Substitutions in a nanobody against a Brevibacillus protein

The target is a glycolipid-binding domain-containing protein from Brevibacillus.

Target sequence: MLPTNVIWKPTAGVGYEHLRIREGSNRIHVNSMVIGRLDDATLTRIQYEMVLDSNWVTREVSMGIMGEEGALHLSSDGKGNWTNETGEPISELFGCIDIDISCTPFTNTLPIRRLSYTQLEPQYIQVAYFSAHELTYRQVQQQYTLLESKGDSSVYRYLAGTFMENITVDSNGLVLIYPELFLREQL

Starting nanobody sequence: QVQLVESGGGLVQAGGSLRLSCAASESTFRIYSMGWFRQAPGPEREFVATITWSSGSTYYRNSVKGRFTISRDNAKNTVYLQMNNMKPEDTAVYYCAANVLEGGQRKPYDEYWGQGTQVTVSS

Here is the predicted structure of the unmutated complex.
């Protein structure tokens, strides 16, 4: 079963993420607080929330910076149609199923759990990328490849443009090690 | 801000070799990865190769694997692409790209690109 609480820390410097997962019968609810330096020397507190369906398809995402005005609230029908909080279509994100949030390794779990992998055969996806500190989004292309499974963990190669990293995940697809960026804290 | 300067393009006969270089400007930013894309006449750039800065792990487009070798010199902030046994279909503008850690706890953007260098393989 999924853990209720997940903690990530940066590999260097000051920061913390506390993610909470609540499974319902038809929906998975995620709420998280990220504390850290995202773009400059200033410590920032970012809150995000997500709603996933039982197939780990993103249905809602919200995020904002605590203590500041402005927030993002987006919805998806799970078929690539995205709308803002007033119900207006976001054509820029058409076709995206998964999201990727700049300040957390949690969203790397989404395509890992949603898709089926044959070892060393890449899966190509189109994701809605969110810059958490700017509260902006855009469509990006990404590639995930299962490199190996080792009992209770697996390694996936993540590729976006020239950015490449081998990410270690647990049996639930939750990140254990994101080299140079994030480490899972044991509870 | 990172600037990328490519060199080494030009004309080569089929079966020949070229070596491309791309130097990143000196900065306080740490390079996470660097790599190459290419664009033939037509609308789309295609991935060629990438290398991670810390581990030196590489990944290649299948059509160039065994013929092209990507390498890096961390001290010079420079990536190289050695292109051997070149074919006319390798003719393209080759673009260097880099991802950097600009500080903080965020996943890097793939947003730093060179101006491109023309490679032409004559038959």
């Amino acid at each position: 079963m999924l853990p209720t609480n997940v903690i990530w820390k940066p590999t260097a410097g000051v920061g913390y993420e506390h993610l909470r997962i609540r499974e319902g019968s038809n929906r998975i609810h995620v709420n998280s607080m990220v504390i850290g330096r995202l773009d400059d020397a200033t410590l920032t507190r970012i809150q995000y929330e997500m709603v996933l369906d039982s197939n780990w398809v993103t249905r809602e995402v919200s995020m904002g910076i605590m203590g500041e005005e402005g927030a993002l609230h987006l919805s998806s029908d799970g078929k690539g149609n995205w709308t803002n909080e007033t119900g207006e279509p976001i054509s820029e994100l058409f076709g995206c199923i998964d999201i990727d949030i700049s300040c957390t390794p949690f969203t790397n779990t989404l395509p890992i759990r949603r898709l089926s992998y044959t070892q060393l055969e890449p899966q190509y996806i189109q994701v809605a990328y969110f810059s958490a500190h700017e509260l902006t989004y855009r469509q990006v292309q990404q590639q995930y490849t299962l490199l190996e499974s080792k009992g209770d963990s697996s390694v996936y190669r993540y590729l976006a443009g020239t950015f490449m990293e081998n990410i270690t995940v647990d049996s639930n697809g939750l990140v254990l090690i994101y080299p140079e960026l994030f480490l899972r804290e044991q509870l | 801000q990172v600037q990328l300067v490519e060199s080494g393009g030009g004309l080569v006969q089929a079966g020949g070799s070229l070596r491309l270089s791309c130097a990143a400007s000196e900065s306080t930013f740490r390079i996470y990865s660097m790599g190459w894309f290419r664009q033939a006449p037509g609308p789309e750039r295609e991935f060629v190769a990438t290398i991670t800065w810390s581990s030196g792990s590489t990944y290649y487009r299948n059509s160039v694997k065994g013929r092209f070798t990507i390498s890096r010199d961390n001290a010079k902030n420079t990536v190289y692409l050695q292109m051997n046994n070149m074919k006319p279909e390798d003719t393209a503008v080759y673009y260097c790209a880099a991802n950097v850690l600009e500080g903080g706890q965020r996943k890097p953007y793939d947003e730093y690109w060179g101006q491109g260098t023309q490679v032409t393989v004559s038959s």

Every complex described here is a computed model, and every binding outcome is a prediction drawn from such models rather than a measurement.

Round 1. Problem: We change the binder's tyrosine 32 to histidine and serine 33 to isoleucine in CDR1, and arginine 106 to leucine in CDR3. Tyr32 hydrogen-bonds to target Glu165 and Pro179, Ser33 bonds to Thr162, and Arg106 forms a salt bridge with Asp39. Is predicted affinity enhanced over the reference, our best design so far? Solution: No, it is greatly diminished, and the starting design remains the reference. All three new residues make packing contacts, which probably cannot repay the lost polar bonds.

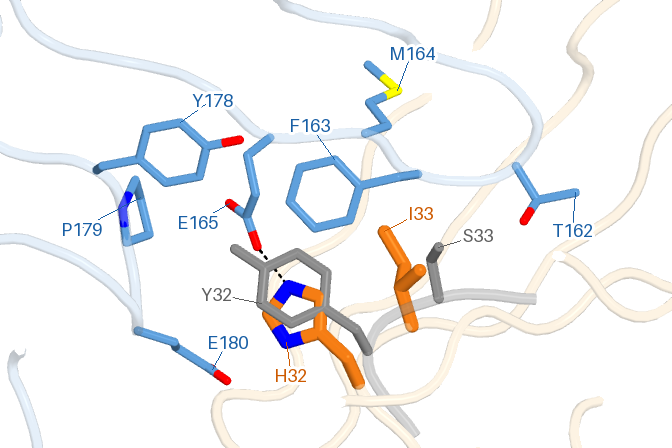
Tyrosine 32 to histidine and serine 33 to isoleucine near target Thr162, Phe163 and Glu165, with old side chains gray, new ones orange and target residues blue. Throughout, dashed lines are the polar contacts of just the one model drawn; the text goes by what most predictions agree on, which may be fewer bonds.

Round 2. Problem: In CDR3, Tyr109 rests against target Tyr129. Assume we change tyrosine 109 to glutamate. Is binding predicted to drop? Solution: No, it is predicted to rise, and this becomes the reference. Glu109 still meets Tyr129, reaches target Ser102, and hydrogen-bonds to Ser131 and, through its own backbone, Arg138. This partly polar patch may suit a residue less bulky than tyrosine.

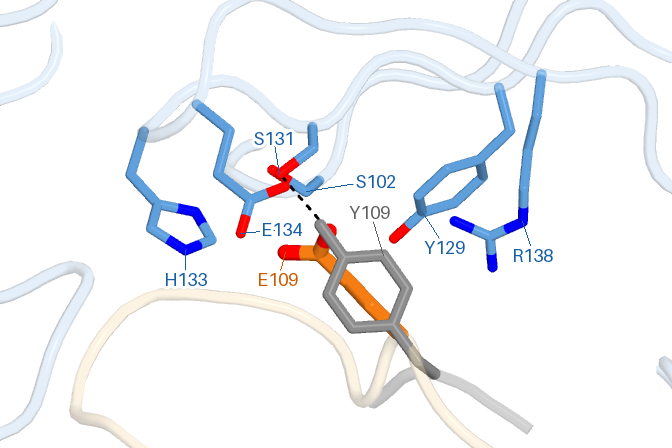
Tyrosine 109 to glutamate, with target Tyr129, Ser131 and Arg138.

Round 3. Problem: Ser57 in CDR2 only grazes target Met164 and Asn166. Is serine 57 to glutamate a neutral change for binding? Solution: Yes, it is predicted to be neutral, and Ser57 stays. Glu57 gains a hydrogen bond to Asn166, while binder Phe47 and Ala97 lose contact with target Thr162. A bond at the rim, competing with water, may be worth little.

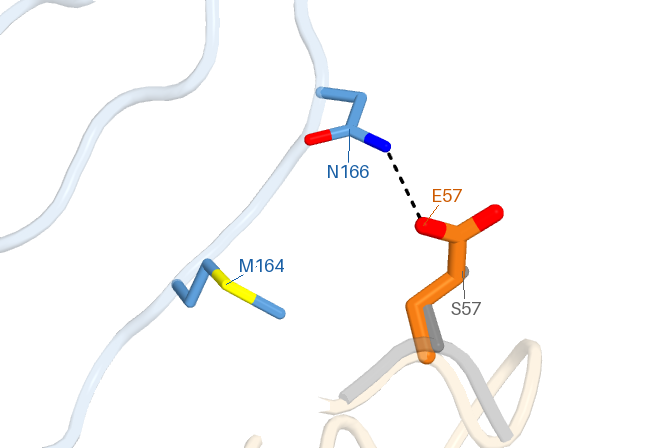
Serine 57 to glutamate, with target Met164 and Asn166.

Round 4. Problem: Take glycine 35 to leucine in CDR1, with asparagine 99 to aspartate and glycine 103 to arginine in CDR3. Asn99 hydrogen-bonds to target Thr162 and lies against Phe163; Gly35 skims Thr162, and Gly103 skims target Arg37 and Asp39. Does this set compromise recognition? Solution: Yes, predicted recognition is severely compromised, and the reference stands. No reliable bound arrangement emerges, so there are no new contacts to interpret. Crowding or buried charge near Thr162 is only a guess.

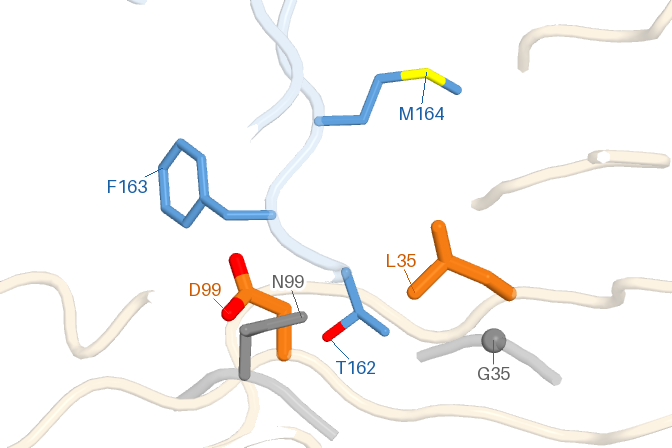
Asparagine 99 to aspartate and glycine 35 to leucine, with target Thr162, Phe163 and Met164.

Round 5. Problem: Consider tyrosine 32 to histidine, with glycine 104 to asparagine and glutamate 111 to leucine in CDR3. Tyr32 lies against target Phe163, Glu165, Glu180 and Leu181; Gly104 hardly reaches Arg37 and Asp39; Glu111 touches Gly161 and bonds to Thr162. Does the set favor or disfavor binding? Solution: It favors predicted binding, and all three substitutions enter the reference. His32 keeps the Glu165 hydrogen bond, and Leu111 keeps the Gly161 contact. Asn104 meets target Pro10 and bonds to the target backbone at Ala12, Val14 and Arg37. That anchoring may help, though no substitution is tested alone.

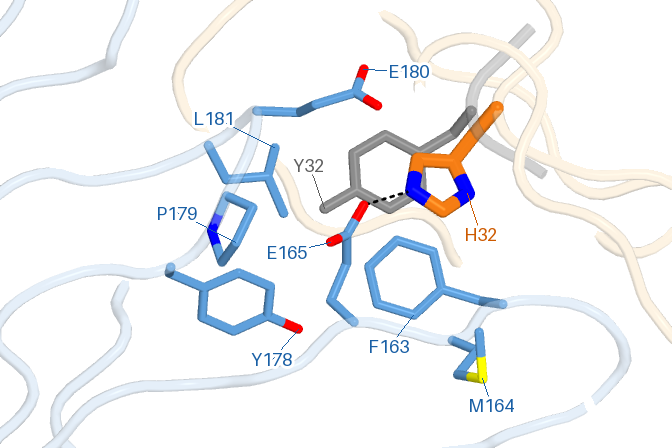
Tyrosine 32 to histidine, with target Phe163, Glu165 and Glu180.

Round 6. Problem: In CDR3 we change alanine 97 to tyrosine, glutamine 105 to leucine, arginine 106 to histidine and proline 108 to valine. On the target, Ala97 brushes Thr162, Gln105 bonds to Arg37 and Cys103, Arg106 engages Leu38 and His133, and Pro108 touches Phe163. Is predicted affinity enhanced? Solution: No, it is diminished, and none is kept. Tyr97 bonds to Thr162, but binder Ser33 lets go of it. Val108 retains Phe163, Leu105 loses the Cys103 bond, and His106 makes little contact. Lost hydrogen bonds plausibly outweigh the gains.

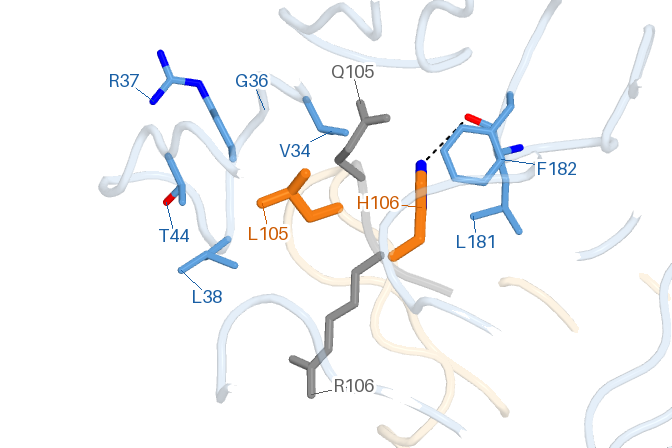
Glutamine 105 to leucine and arginine 106 to histidine, with target Gly36, Arg37 and Leu38.

Round 7. Problem: Assume these CDR3 substitutions: valine 100 to glycine, leucine 101 to isoleucine, proline 108 to valine and glutamate 109 to glycine. Val100 has no stable target partner, Leu101 grazes Glu180 and Leu181, Pro108 touches Phe163, and Glu109 bonds to Ser131 and Arg138. Is binding predicted to drop? Solution: No, it is predicted to rise, and all four join the reference. Ile101 settles against Leu181, Val108 fits among target Tyr129, Ala160 and Phe163, and Gly109 keeps the backbone bond to Arg138. The loop also rearranges: binder Arg106 now pairs with target Asp100, as binder Lys107 does in the starting design. Adding glycines and removing proline may permit this shift, but the credit belongs to the set.

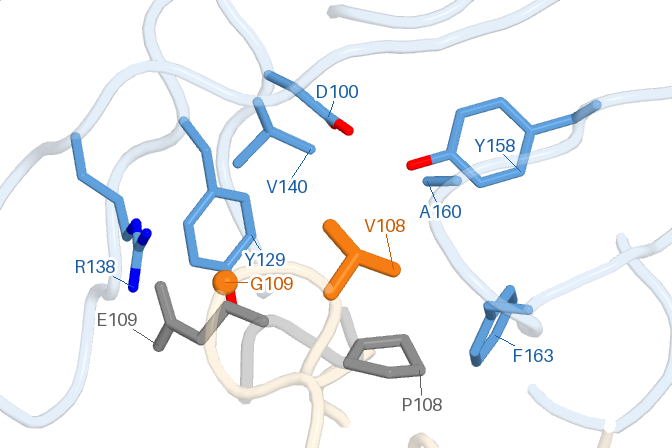
Proline 108 to valine and glutamate 109 to glycine, with the old binder laid onto the new pose near target Tyr129, Arg138 and Phe163.

Round 8. Problem: Ala98 in CDR3 scarcely contacts target Thr162. Is alanine 98 to valine neutral as far as binding goes? Solution: Yes, the prediction is about level, and Ala98 stays. Val98 is similarly remote, so a little extra hydrophobic bulk seems tolerated. A new salt bridge between binder Asp110 and target Arg138 brings no evident net gain.

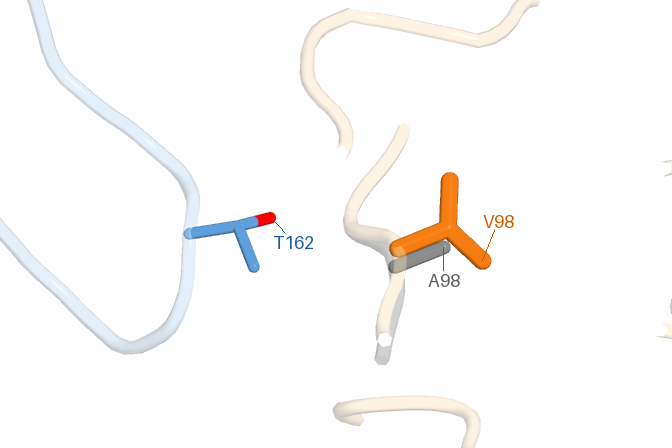
Alanine 98 to valine, with target Thr162.

Round 9. Problem: Binder Gln105 now hydrogen-bonds to target Ser102 and the backbones of Leu38 and His133. Does glutamine 105 to asparagine compromise recognition? Solution: Yes, modelled recognition suffers, so Gln105 stays. Asn105 lies against target Gly36 and makes none of those bonds. The amide is the same, but a side chain one carbon shorter apparently cannot deliver it to the same partners.

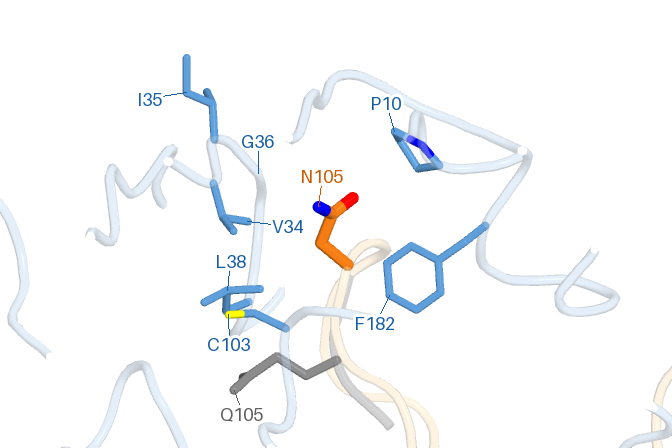
Glutamine 105 to asparagine, with the old binder laid onto the new pose near target Gly36, Leu38 and Cys103.

Round 10. Problem: Lys107 in CDR3 forms a salt bridge with target Glu134. Does lysine 107 to phenylalanine favor or disfavor binding? Solution: It disfavors predicted binding, and Lys107 is retained. Phe107 merely brushes target Tyr129, so the likely cost is a charge pair surrendered for almost no packing.

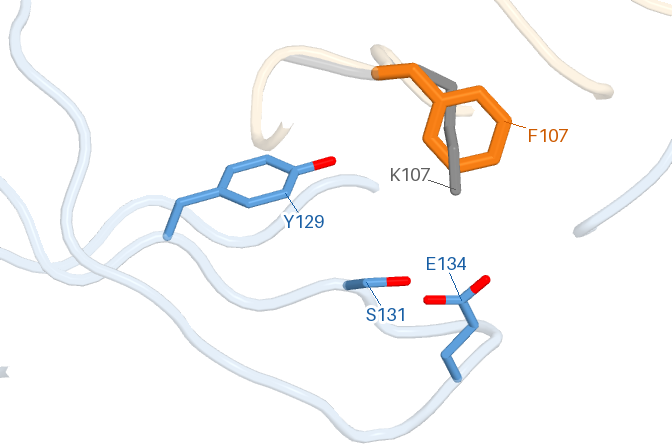
Lysine 107 to phenylalanine, with target Tyr129 and Glu134.

Round 11. Problem: Binder His32 rests on target Phe163 and hydrogen-bonds to Glu165 and Glu180. Does changing histidine 32 to threonine enhance predicted affinity over the reference? Solution: No, it diminishes it, and His32 stays. Thr32 has only glancing contact with Phe163 and Glu165. It seems too short to replace a ring that both packs and bonds.

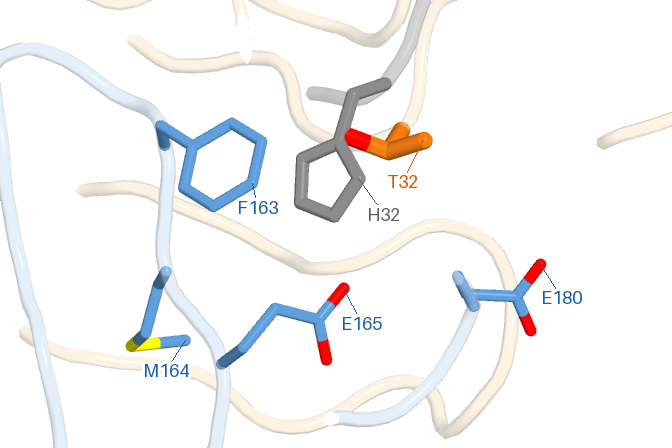
Histidine 32 to threonine, with target Phe163, Glu165 and Glu180.

Round 12. Problem: Glu102 in CDR3 lies against target Asp39. Suppose we change glutamate 102 to aspartate. Is binding predicted to drop? Solution: Yes, it is, and Glu102 remains. Asp102 gains a bond to the backbone of target Asp40 but brings its negative charge close to that residue's own. Repulsion may contribute, as may binder Gln105 losing its bonds to target Leu38 and Ser102.

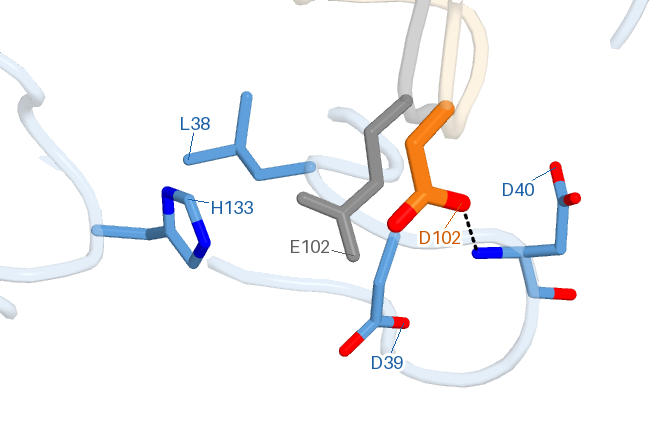
Glutamate 102 to aspartate, with target Asp39 and Asp40.

Round 13. Problem: We return to binder Ala98, on the fringe of target Thr162. Is alanine 98 to asparagine a neutral change? Solution: No, it is predicted to be highly detrimental and is dropped. Asn98 hardly touches the target either, so its own contacts do not explain this. Binder Ser33 loses part of its hold on Thr162. Since valine is tolerated, a polar group here may disturb the surrounding loops.

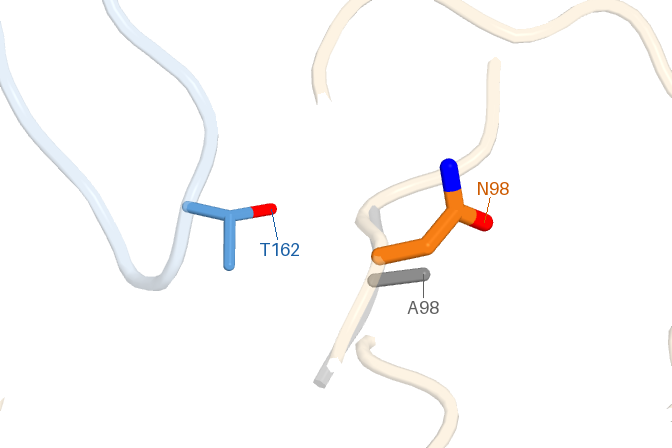
Alanine 98 to asparagine, with target Thr162.

Round 14. Problem: Binder Leu111 sits against target Gly161. Does leucine 111 to glycine compromise recognition? Solution: Yes, computed recognition is badly compromised, and Leu111 stays. Gly111 has no lasting contact, and binder Ser33 loses hydrogen bonds to target Thr162. A substantial side chain here probably supports the neighboring interface as well as its own contact.

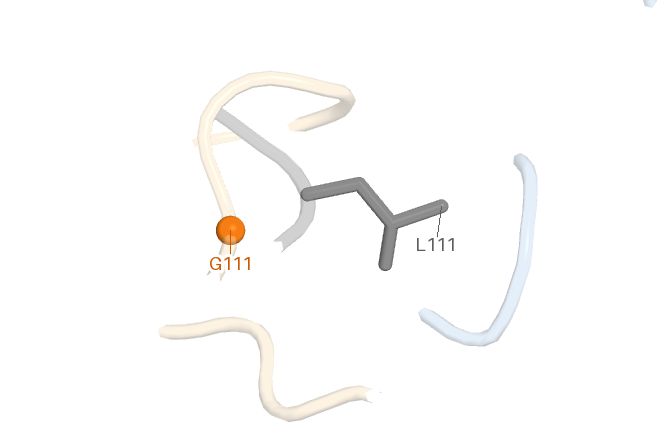
Leucine 111 to glycine, with the old binder laid onto the new pose and no target residue near enough to draw.

Round 15. Problem: Take serine 33 to alanine, lysine 107 to leucine, glycine 109 to aspartate and leucine 111 to glutamate. On the target, Ser33 bonds to Thr162 and Phe163, Lys107 pairs with Glu134, Gly109 bonds to Arg138, and Leu111 touches Gly161. Is binding favored or disfavored? Solution: It is disfavored in the prediction, and the reference stands. Asp109 forms a salt bridge with Arg138 and Glu111 bonds to Thr162, but Ala33 and Leu107 make only faint contact. Those losses seem to outweigh the gains, though we cannot apportion the effect.

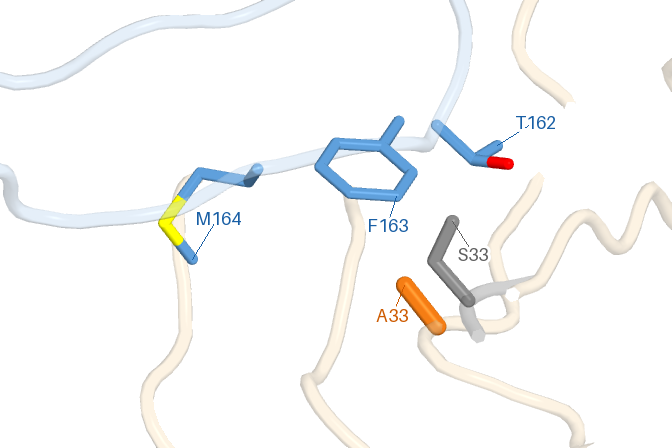
Serine 33 to alanine, with target Thr162, Phe163 and Met164.

Round 16. Problem: We combine threonine 50 to glutamine and serine 54 to alanine in CDR2 with glutamine 105 to glutamate. Thr50 contacts target Thr162 and Met164, Ser54 bonds to Glu180, and Gln105 links Leu38, Ser102 and His133. Does this variant show enhanced predicted affinity? Solution: No, it is sharply diminished, and the set is discarded. Gln50 keeps a bond to Thr162 but loses its packing, and Ala54 touches Glu180 without bonding. Glu105 bonds to target Ser102 and Ala132 but releases Leu38 and His133. Removing hydrogen-bond donors at binder positions 54 and 105 may be part of the cause.

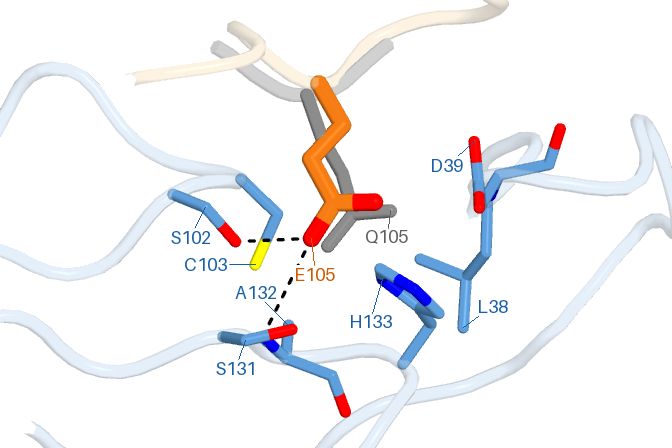
Glutamine 105 to glutamate, with target Leu38, Ser102, Ala132 and His133.

Round 17. Problem: Assume tyrosine 59 to histidine in CDR2, asparagine 99 to aspartate and glycine 103 to glutamine. Tyr59 spans target Gln143, Arg157, Leu159 and Met164; Asn99 bonds to Thr162 and Phe163; Gly103 bonds through its backbone to Asp40. Is binding predicted to drop? Solution: Yes, steeply, and the reference is unchanged. His59 holds only Arg157, Asp99 keeps asparagine's contacts, and Gln103 lies along target Arg37 to Asp39 while bonding to Asp40. Reduced packing, a buried charge or lost glycine flexibility could each contribute.

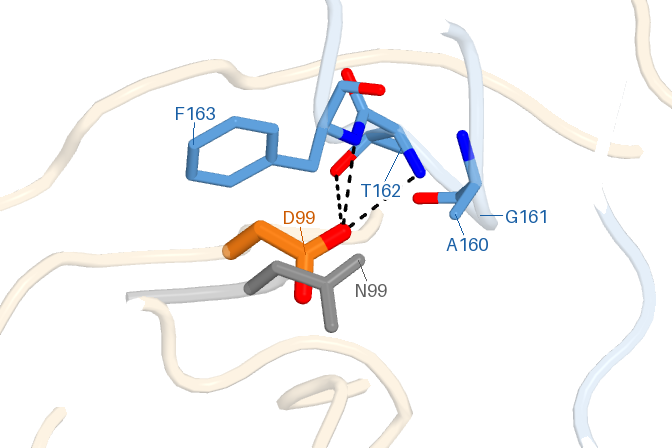
Asparagine 99 to aspartate, with target Gly161, Thr162 and Phe163.

The best design overall is the reference from round 7, which also carries the round 5 substitutions and is predicted to bind far better than the start.

Final sequence: QVQLVESGGGLVQAGGSLRLSCAASESTFRIHSMGWFRQAPGPEREFVATITWSSGSTYYRNSVKGRFTISRDNAKNTVYLQMNNMKPEDTAVYYCAANGIEGNQRKVGDLYWGQGTQVTVSS

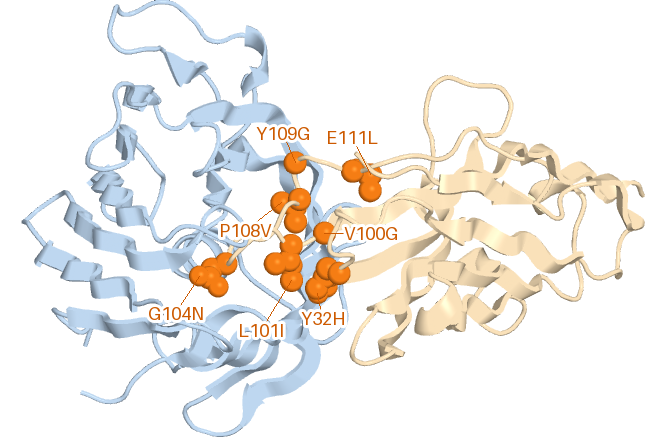
The whole final complex, with the target pale blue, the binder pale orange and side chains that differ from the start as orange spheres.

What, then, does this target want? Around its Gly161 to Glu165 stretch, the predictions favor compact, uncharged hydrogen-bonding residues on the binder: Ser33, Thr50 and Asn99. These are flanked by a polar ring at position 32, Tyr59, and a substantial side chain such as leucine at 111. The evidence for positions 33, 50, 59 and 99 comes only from contacts and combined substitutions.

Along CDR3, the models favor Asn104 against the target backbone, the full reach of Gln105, and positive charges at 106 and 107 facing target Asp100 and Glu134. Binder Ile101 and Val108 supply hydrophobic packing, while glycines at 100 and 109 may let the loop settle.

The predictions argue against shortening binder residues 32, 102, 105 or 111, trading Lys107 for a hydrophobic residue, or placing asparagine at 98. Aspartate at 99 is also suspect, though never tested alone. Above all, they favor preserving the hydrogen bonds around target Thr162, since a new contact elsewhere often brings no predicted gain.